The target is the divalent-cation tolerance protein CutA: MSARLVVLCASNSEEEARRIARAVVGKQLAACVNIVPGATSIYRWEGAIEEASEWLLLMKTTAAAYPHLEREIRALHSYSVPEIIALPIERGAESYLSWMDAGTVTGDAT

The starting antibody Fv, numbered sequentially along each chain, is: VH: QITLKESGPTLVKPTQTLTLTCTVSGFSLTSYDVHWIRQPPGKALEWLGVIYTRGNKKYNAAFMSRLTITKDNSKNQVVLTMNNMDPVDTATYYCARVNSSNLSIEYWGQGTLVTVSS VL: DIQMTQSPSSLSASVGDRVTITCKASQDITIMLAWYQQKPGKAPKLLIYDASNRATGVPDRFSGSGYGTDFTFTISSLQPEDIATYFCQQNLQYPLTFGQGTKLEIK

Structure prediction before any mutation:
């Protein structure tokens, strides 16, 4: 079994967030994406502290799918340096984890 | 009422730069992205690009070397600039807004025909 | 880029006829396909999104179906006001791409 991951990605556009989510699920690069509106991002950019409202994407996927998942996110994301970070799933309900495995590619996606 | 309206020159000479302005009403450019799409006479629609709420962009690779999209949120204006126009760029140019839920292009401007000729 | 190919290029039918237009994507787009109606000199109007869902205010005679690469658009009983060109469009990935259109005429 490939390691299971939650991938975090943020977008400043609902359209972009939905486009990424639908594409990665449609191509079976993630089994599920949660889109959480109302995130406040505070960051330093070009010498200033900025705030923005963003949509946070929580992508449920596997290590086998991750390289293709990241490539797809980069193709659709408007930032040159998008937030894409993965966290290992240490524990989960067996039936849900099995569902995730079945819903994602096994590492030879074309 | 959501509206988009294109304005600018209708005739451009080859090699000149085209500048079109999309004026929006009924929504904020800080909340919605705007797309540019064109249709050569009798041909398929061609997607040119999108400008997002924060001003970041995605362009169609076929046009990106000569295409710039900018906006002014306070004036409700999105501006298309296309350098080095050629007769094949003769088309009706639309600005448009996508329905965020289903990603279909639900709101279209009326379009403006731009003819590129000597 | 995902190519969208429509068939037929033009079509002539009588009022009351069932009209069918097909659209083929060059790769799997799941259900991420829309259909538009465009009358001469006008902007396109959205009819169908996600392959099969009618947009608000679109009459029941318009329907769509399909999944993956093969999609069908149907007018169940053609009306005089349905004279237009009809396009499919994929929204899975950039660049957004459109079918070449089907020009529909009334006999």
């Amino acid at each position: 079994m490939s390691a299971r991951l939650v991938v975090l990605c943020a977008s400043n556009s609902e359209e972009e967030a939905r486009r990424i989510a639908r594409a990665v699920v449609g191509k079976q690069l993630a089994a599920c994406v949660n889109i959480v509106p109302g995130a406040t991002s505070i960051y330093r950019w070009e010498g200033a502290i900025e705030e923005a409202s963003e949509w946070l994407l929580l992508m449920k996927t596997t290590a086998a799918a991750y390289p293709h998942l990241e490539r797809e996110i980069r193709a659709l994301h408007s930032y040159s340096v998008p937030e894409i970070i993965a966290l290992p799933i240490e524990r989960g309900a067996e039936s849900y984890l099995s569902w995730m495995d079945a819903g994602t590619v096994t590492g030879d996606a074309t | 009422q959501i509206t988009l309206k294109e304005s600018g020159p209708t005739l451009v000479k080859p090699t000149q730069t085209l500048t079109l302005t999309c004026t929006v009403s009924g929504f904020s450019l800080t909340s919605y992205d705007v797309h540019w799409i064109r249709q050569p006479p009798g041909k398929a629609l061609e997607w040119l690009g999108v400008i997002y709420t924060r001003g970041n962009k995605k362009y169609n690779a076929a046009f990106m070397s000569r295409l710039t999209i900018t906006k002014d949120n306070s004036k409700n204006q999105v501006v298309l600039t296309m350098n080095n126009m050629d007769p094949v760029d003769t088309a009706t140019y639309y600005c448009a807004r996508v329905n965020s839920s289903n990603l279909s292009i639900e709101y279209w401007g009326q379009g403006t025909l731009v003819t590129v000729s000597s | 880029d995902i190519q969208m190919t429509q068939s037929p290029s033009s079509l002539s039918a009588s009022v009351g006829d069932r009209v069918t237009i097909t659209c083929k994507a060059s790769q799997d787009i799941t259900i991420m396909l829309a259909w538009y109606q465009q009358k001469p000199g006008k902007a396109p109007k959205l009819l169908i999104y996600d392959a099969s869902n009618r947009a608000t205010g679109v009459p029941d005679r318009f329907s769509g179906s399909g999944y993956g690469t093969d999609f069908t658009f149907t007018i169940s009983s053609l009306q005089p006001e349905d004279i237009a060109t009809y396009f499919c469009q994929q929204n899975l990935q950039y660049p957004l791409t459109f079918g070449q259109g089907t020009k529909l005429e009334i006999k």

All structures and binding outcomes described here are computed, and none is measured experimentally.

## Step 1: heavy K58S + light Q93S

Heavy K58 hydrogen-bonds to the target backbone at A75 and H77 and touches L76, while light Q93 hydrogen-bonds to target K27. With serine at both positions, the design ranks about the same, and the start remains the running best. The serines hardly reach the target, but new contacts elsewhere, including a salt bridge from heavy R54 to target E54, may compensate.

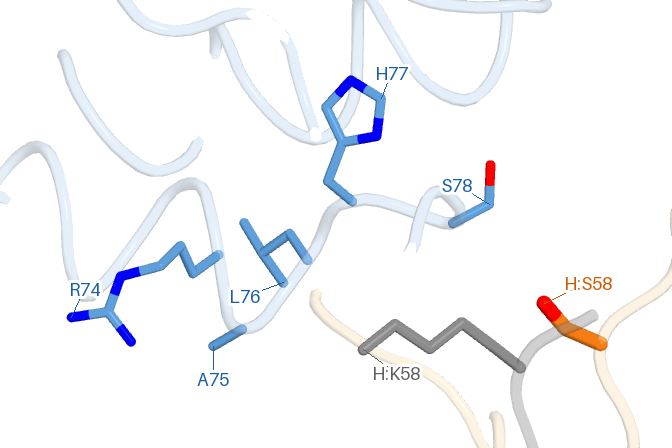
Heavy K58S beside target R74 to S78, with the old side chain gray, the new one orange and target residues blue. The close-ups each come from a single predicted structure, whose polar contacts are dashed; the text follows the consensus of the predictions, so the two can differ.

## Step 2: heavy V98Q

Glutamine replaces heavy V98, which rests against target E15. The modelled interface deteriorates sharply. No reliable bound arrangement emerges, perhaps because the longer, polar side chain does not fit beside the glutamate.

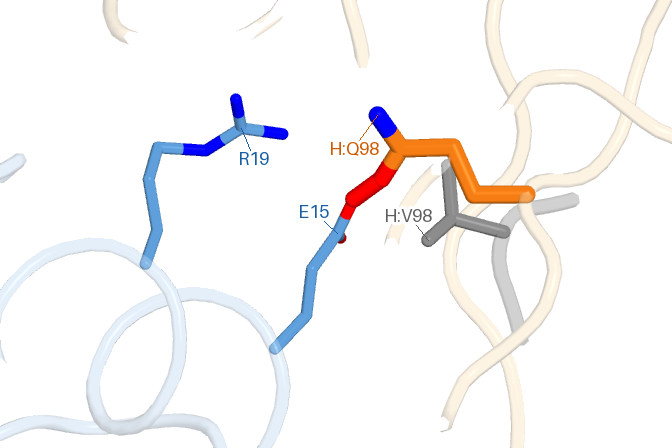
Heavy V98Q with target E15 and R19.

## Step 3: heavy D33H

Heavy D33 hydrogen-bonds to target S13 and lies near the like charge of target E15. Histidine leaves the ranking essentially unchanged and is not kept. It preserves the bond and lies against both residues, but hydrogen bonds from heavy T53 and N56 are lost, possibly cancelling any relief of repulsion.

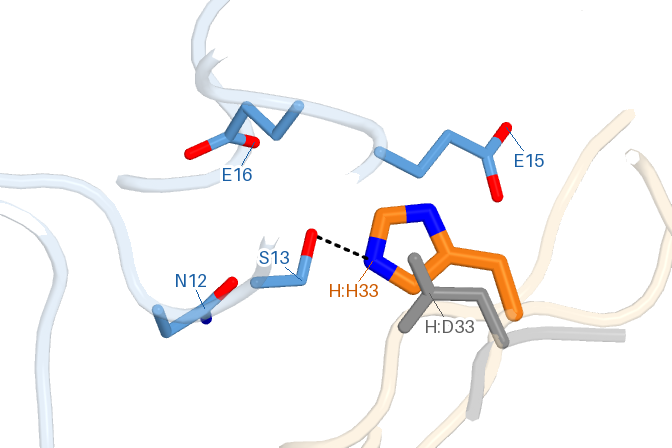
Heavy D33H among target N12, S13, E15 and E16.

## Step 4: heavy Y52H + light L92D

Heavy Y52 lies against target S13, E16 and S78, and light L92 against target A23 and K27. The double replacement is predicted to bind far worse. Its placement is uncertain, so neither change can be singled out, although aspartate plausibly suits the nonpolar surface of target A23 poorly.

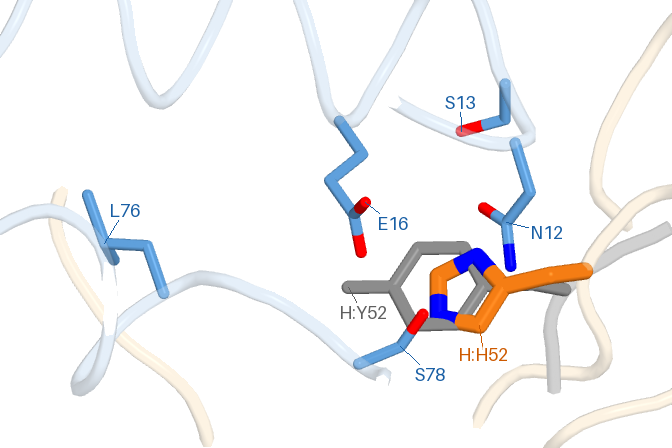
Heavy Y52H near target N12, S13, E16 and S78.

## Step 5: heavy N102P + light L92I

Proline replaces heavy N102, which has no stable target contact, and isoleucine replaces light L92 beside target A23 and K27. This pair ranks lower than the running best. There are no dependable contacts to interpret, though proline may distort CDR-H3.

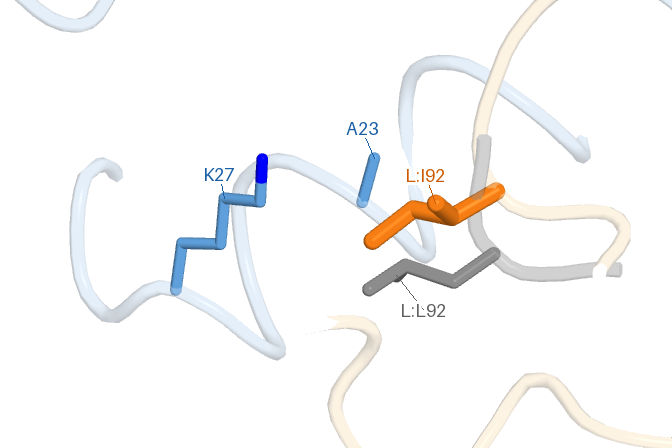
Light L92I beside target A23 and K27.

## Step 6: heavy L103P

Heavy L103 lies along a target helix, touching E15, R18, R19 and R22. The proline variant is a much poorer predicted binder. It has no well-defined position on the target, probably because proline both removes the leucine's reach and constrains the loop backbone.

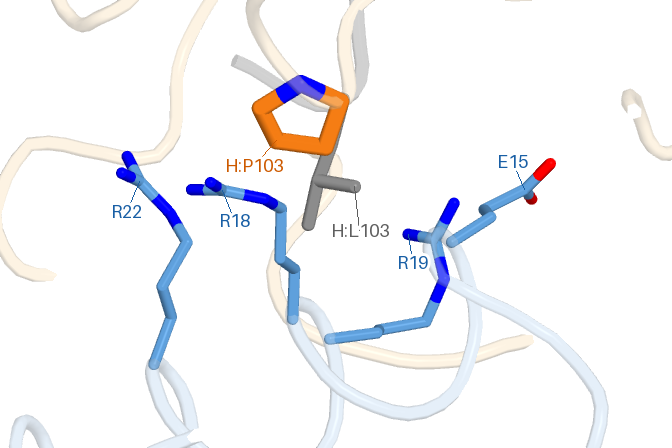
Heavy L103P, laid onto the earlier design's pose, with target E15, R18, R19 and R22.

## Step 7: light L96K

Light L96 only grazes target R19. With lysine here, the design comes out behind in the prediction. The binding geometry is unresolved, but a positive charge close to the arginine is a likely liability.

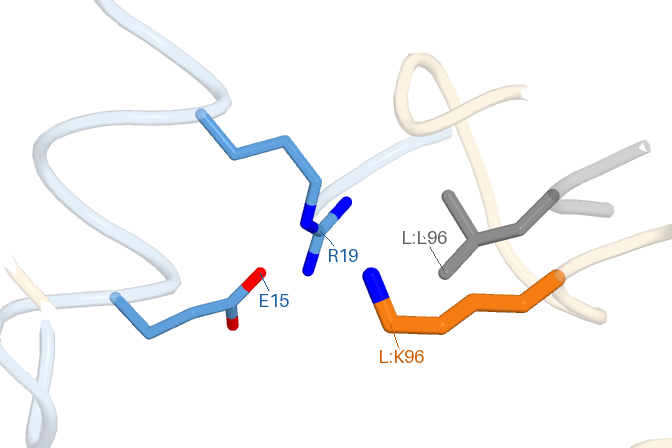
Light L96K near target E15 and R19.

## Step 8: heavy S100L

Heavy S100, in CDR-H3, touches target E14 and hydrogen-bonds through its backbone to target R18. The modelled interface improves with leucine, and this variant becomes the running best. The backbone bond persists, while the side chain now covers target E14, E15 and R18. The gain probably reflects packing against their methylene groups, since even charged residues offer nonpolar surface.

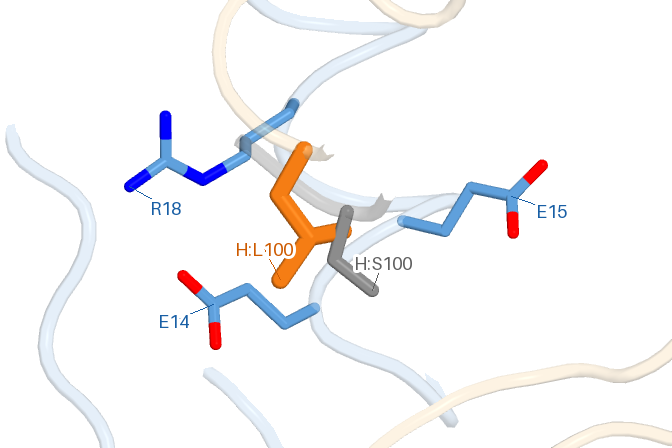
Heavy S100L with target E14, E15 and R18.

## Step 9: heavy R54N + light T30F

Heavy R54 now contacts target N12, Y43, A52 and Y79 and forms a salt bridge with E54. Light T30 touches target G26 and K27. The paired replacement is predicted to bind better and is carried forward. Heavy N54 hydrogen-bonds to the target's N12 side chain and the backbone of N12 and S53, while light F30 presents a larger surface to target G26 and K27. Either may account for the gain.

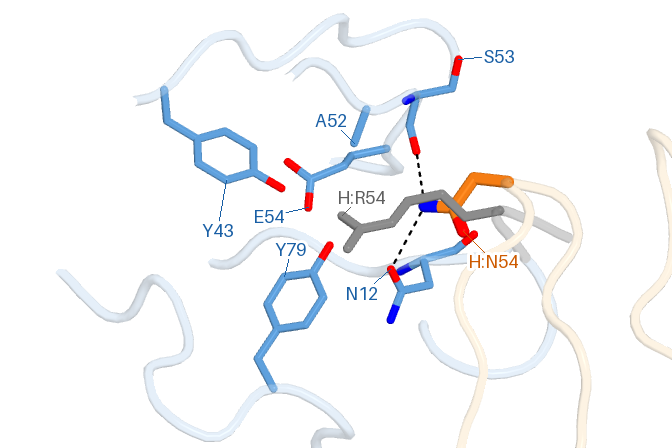
Heavy R54N among target N12, Y43, S53, E54 and Y79.

## Step 10: heavy Y52Q

Heavy Y52 sits against target N12, S13, E16 and S78, hydrogen-bonding to E16. Glutamine ranks higher, giving a new running best. Its amide bonds to target N12 and S78, and neighbouring heavy N56 gains contacts with target S78 and Y79. A flexible donor and acceptor seems to suit these polar loops better than an aromatic ring.

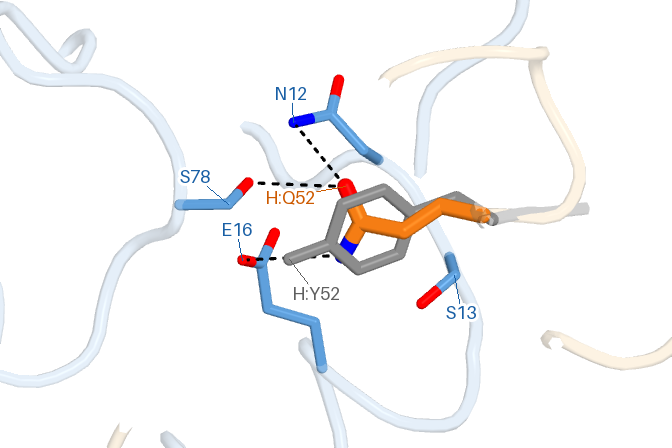
Heavy Y52Q with target N12, S13, E16 and S78.

## Step 11: heavy V98N + light Y94D

Heavy V98 touches target E15, while light Y94 hydrogen-bonds to target R19 and lies against it and S78. Together the replacements rank far lower. Heavy N98 gains a hydrogen bond to target E15, but light D94 scarcely reaches target R19, despite their opposite charges. Losing the tyrosine's packing, adding polarity at heavy position 98, or both may be responsible.

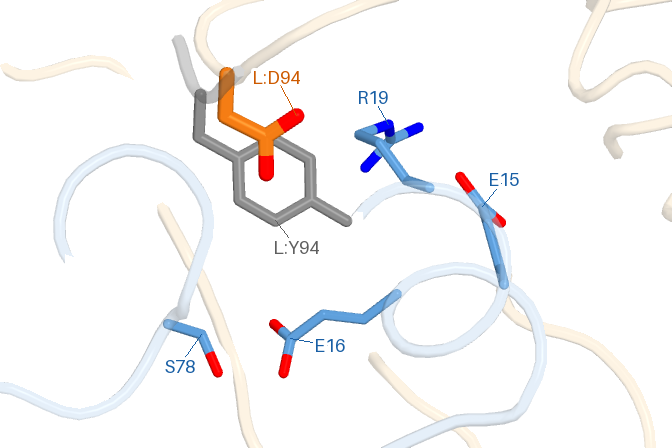
Light Y94D near target E15, E16, R19 and S78.

## Step 12: heavy T53A + light L92I

Heavy T53 hydrogen-bonds to the backbone of target N12 and touches S13, and light L92 now rests on target L76. The variant comes out ahead in the prediction, and both replacements are kept. Heavy A53 fits against target S13 and W55, heavy N54 gains a backbone-to-backbone bond with target N12, and light I92 spans target A23 and L76. The smaller alanine may let CDR-H2 settle closer, though its contribution is not isolated.

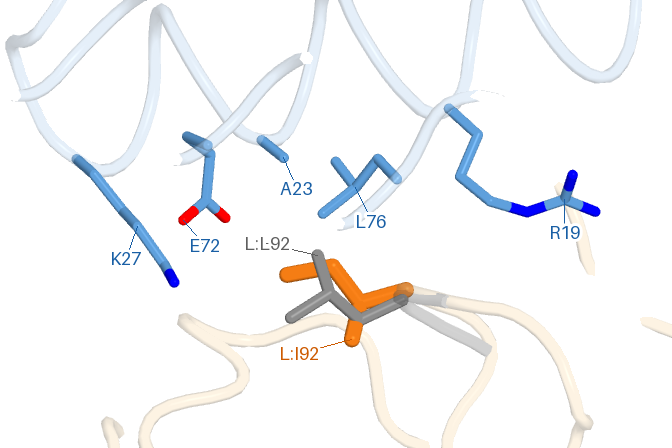
Light L92I among target R19, A23, K27, E72 and L76.

## Step 13: heavy A53S + heavy N54S

Heavy A53 touches target S13 and W55, and heavy N54 bonds to target N12 and S53. Serine at both positions makes a poorer predicted binder. Each serine hydrogen-bonds to target N12, but their contacts no longer extend to target S53 and W55, which may explain the decline.

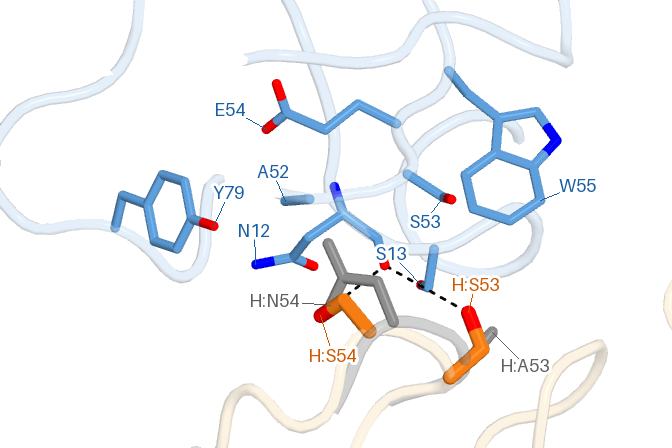
Heavy A53S + heavy N54S with target N12, S13, S53 and W55.

## Step 14: heavy N54T + light F30L

Heavy N54 bridges target N12 and S53, while light F30 covers target G26 and K27. When both are replaced, the modelled interface deteriorates. Heavy T54 holds target N12 but misses S53. Light L30 adds target A23, although light D28 loses its backbone bond to target K27. The missing bridge echoes step 13, but either replacement could be the cause.

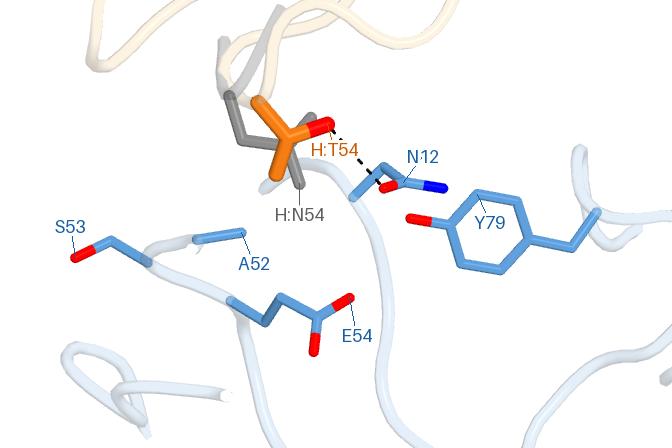
Heavy N54T beside target N12, A52, S53, E54 and Y79.

## Step 15: heavy A53N

Asparagine replaces heavy A53 against target S13 and W55. The design is predicted to bind worse. Both contacts survive and a hydrogen bond to the backbone of target E14 appears, so the local contacts do not explain the result. Burying a larger polar group may carry a cost.

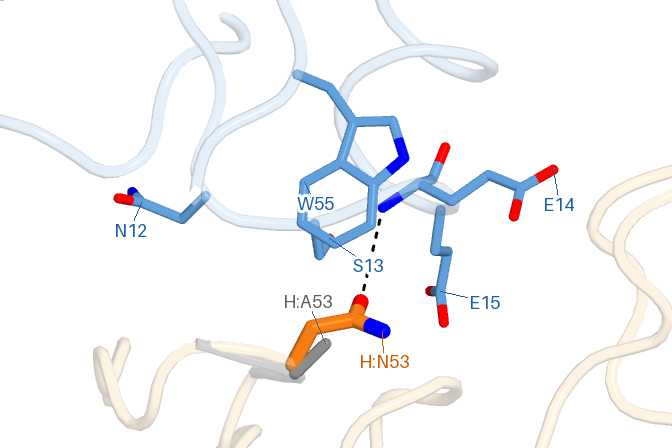
Heavy A53N near target S13, E14 and W55.

## Step 16: heavy D33H + light N91E

Heavy D33 bonds to target S13 and touches E15, and the backbone of light N91 bonds to target R19. This combination falls far behind in the prediction. Both bonds disappear, as does that between heavy H35 and target E15, although heavy H33 bonds to that glutamate through its backbone. Because heavy D33H alone is neutral in step 3, light N91E is the likelier cause, but the surrounding sequence differs.

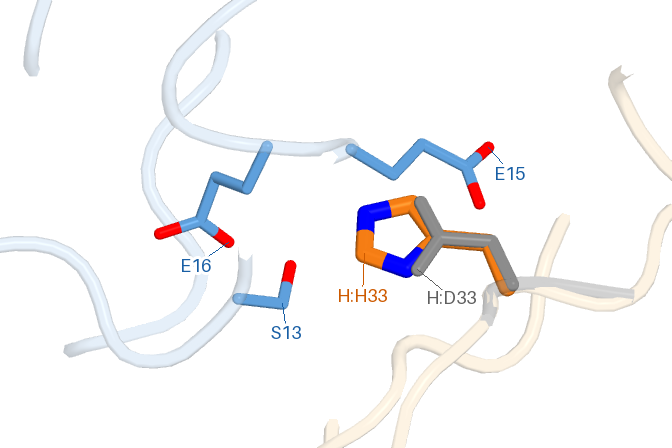
Heavy D33H with target S13, E15 and E16, the old binder laid onto the new pose.

## Step 17: heavy S104A + light I92L

Heavy S104 makes no lasting target contact, whereas light I92 touches target A23 and L76. The variant ranks about level, so the running best stands. Heavy A104 likewise makes no lasting contact, and light L92 keeps target L76, loses A23 and bonds through its backbone to R19. The apparent tolerance of leucine hints that heavy T53A matters more in step 12.

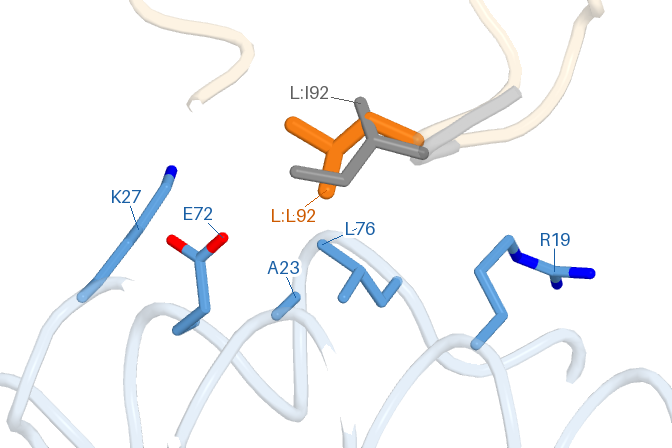
Light I92L among target R19, A23, K27, E72 and L76.

## The overall best design

The best design is that of step 12, carrying heavy Y52Q + T53A + R54N + S100L and light T30F + L92I. It is predicted to bind far better than the start, with a confidently modelled interface.

Its sequence is: VH: QITLKESGPTLVKPTQTLTLTCTVSGFSLTSYDVHWIRQPPGKALEWLGVIQANGNKKYNAAFMSRLTITKDNSKNQVVLTMNNMDPVDTATYYCARVNLSNLSIEYWGQGTLVTVSS VL: DIQMTQSPSSLSASVGDRVTITCKASQDIFIMLAWYQQKPGKAPKLLIYDASNRATGVPDRFSGSGYGTDFTFTISSLQPEDIATYFCQQNIQYPLTFGQGTKLEIK

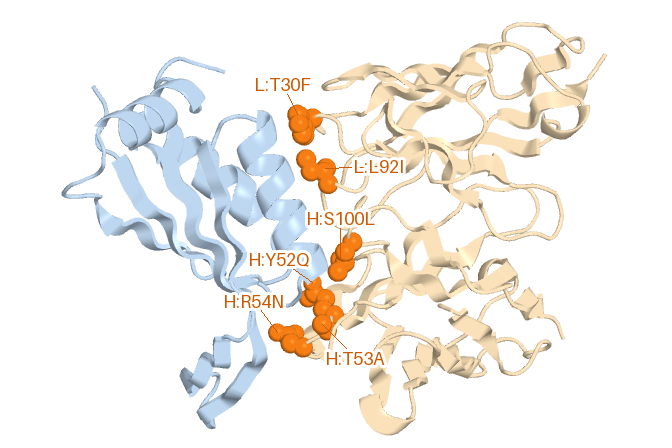
The whole final complex, with the target pale blue, the binder pale orange and side chains that differ from the start as orange spheres.

## What CutA asks of a binder

Around target N12, S53 and S78, the predictions favor neutral amides at heavy positions 52 and 54, with a small alanine between them against target S13 and W55. Along the charged target helix from E14 to R22, they favor aliphatic packing by heavy V98, L100 and L103. Polar contacts accompany this packing: heavy H35 with target E15, light N91 and Y94 with target R19, and light D50 with target R22. Paired replacements also support, less directly, phenylalanine at light 30 over target G26 and K27, and isoleucine or leucine at light 92 near target A23 and L76.

The predictions disfavor polar amides at heavy 53 and 98, proline at heavy 103 and lysine at light 96. Acidic residues at light 91, 92 and 94, and serine or threonine at heavy 54, also appear best avoided, although each is tested only alongside another replacement.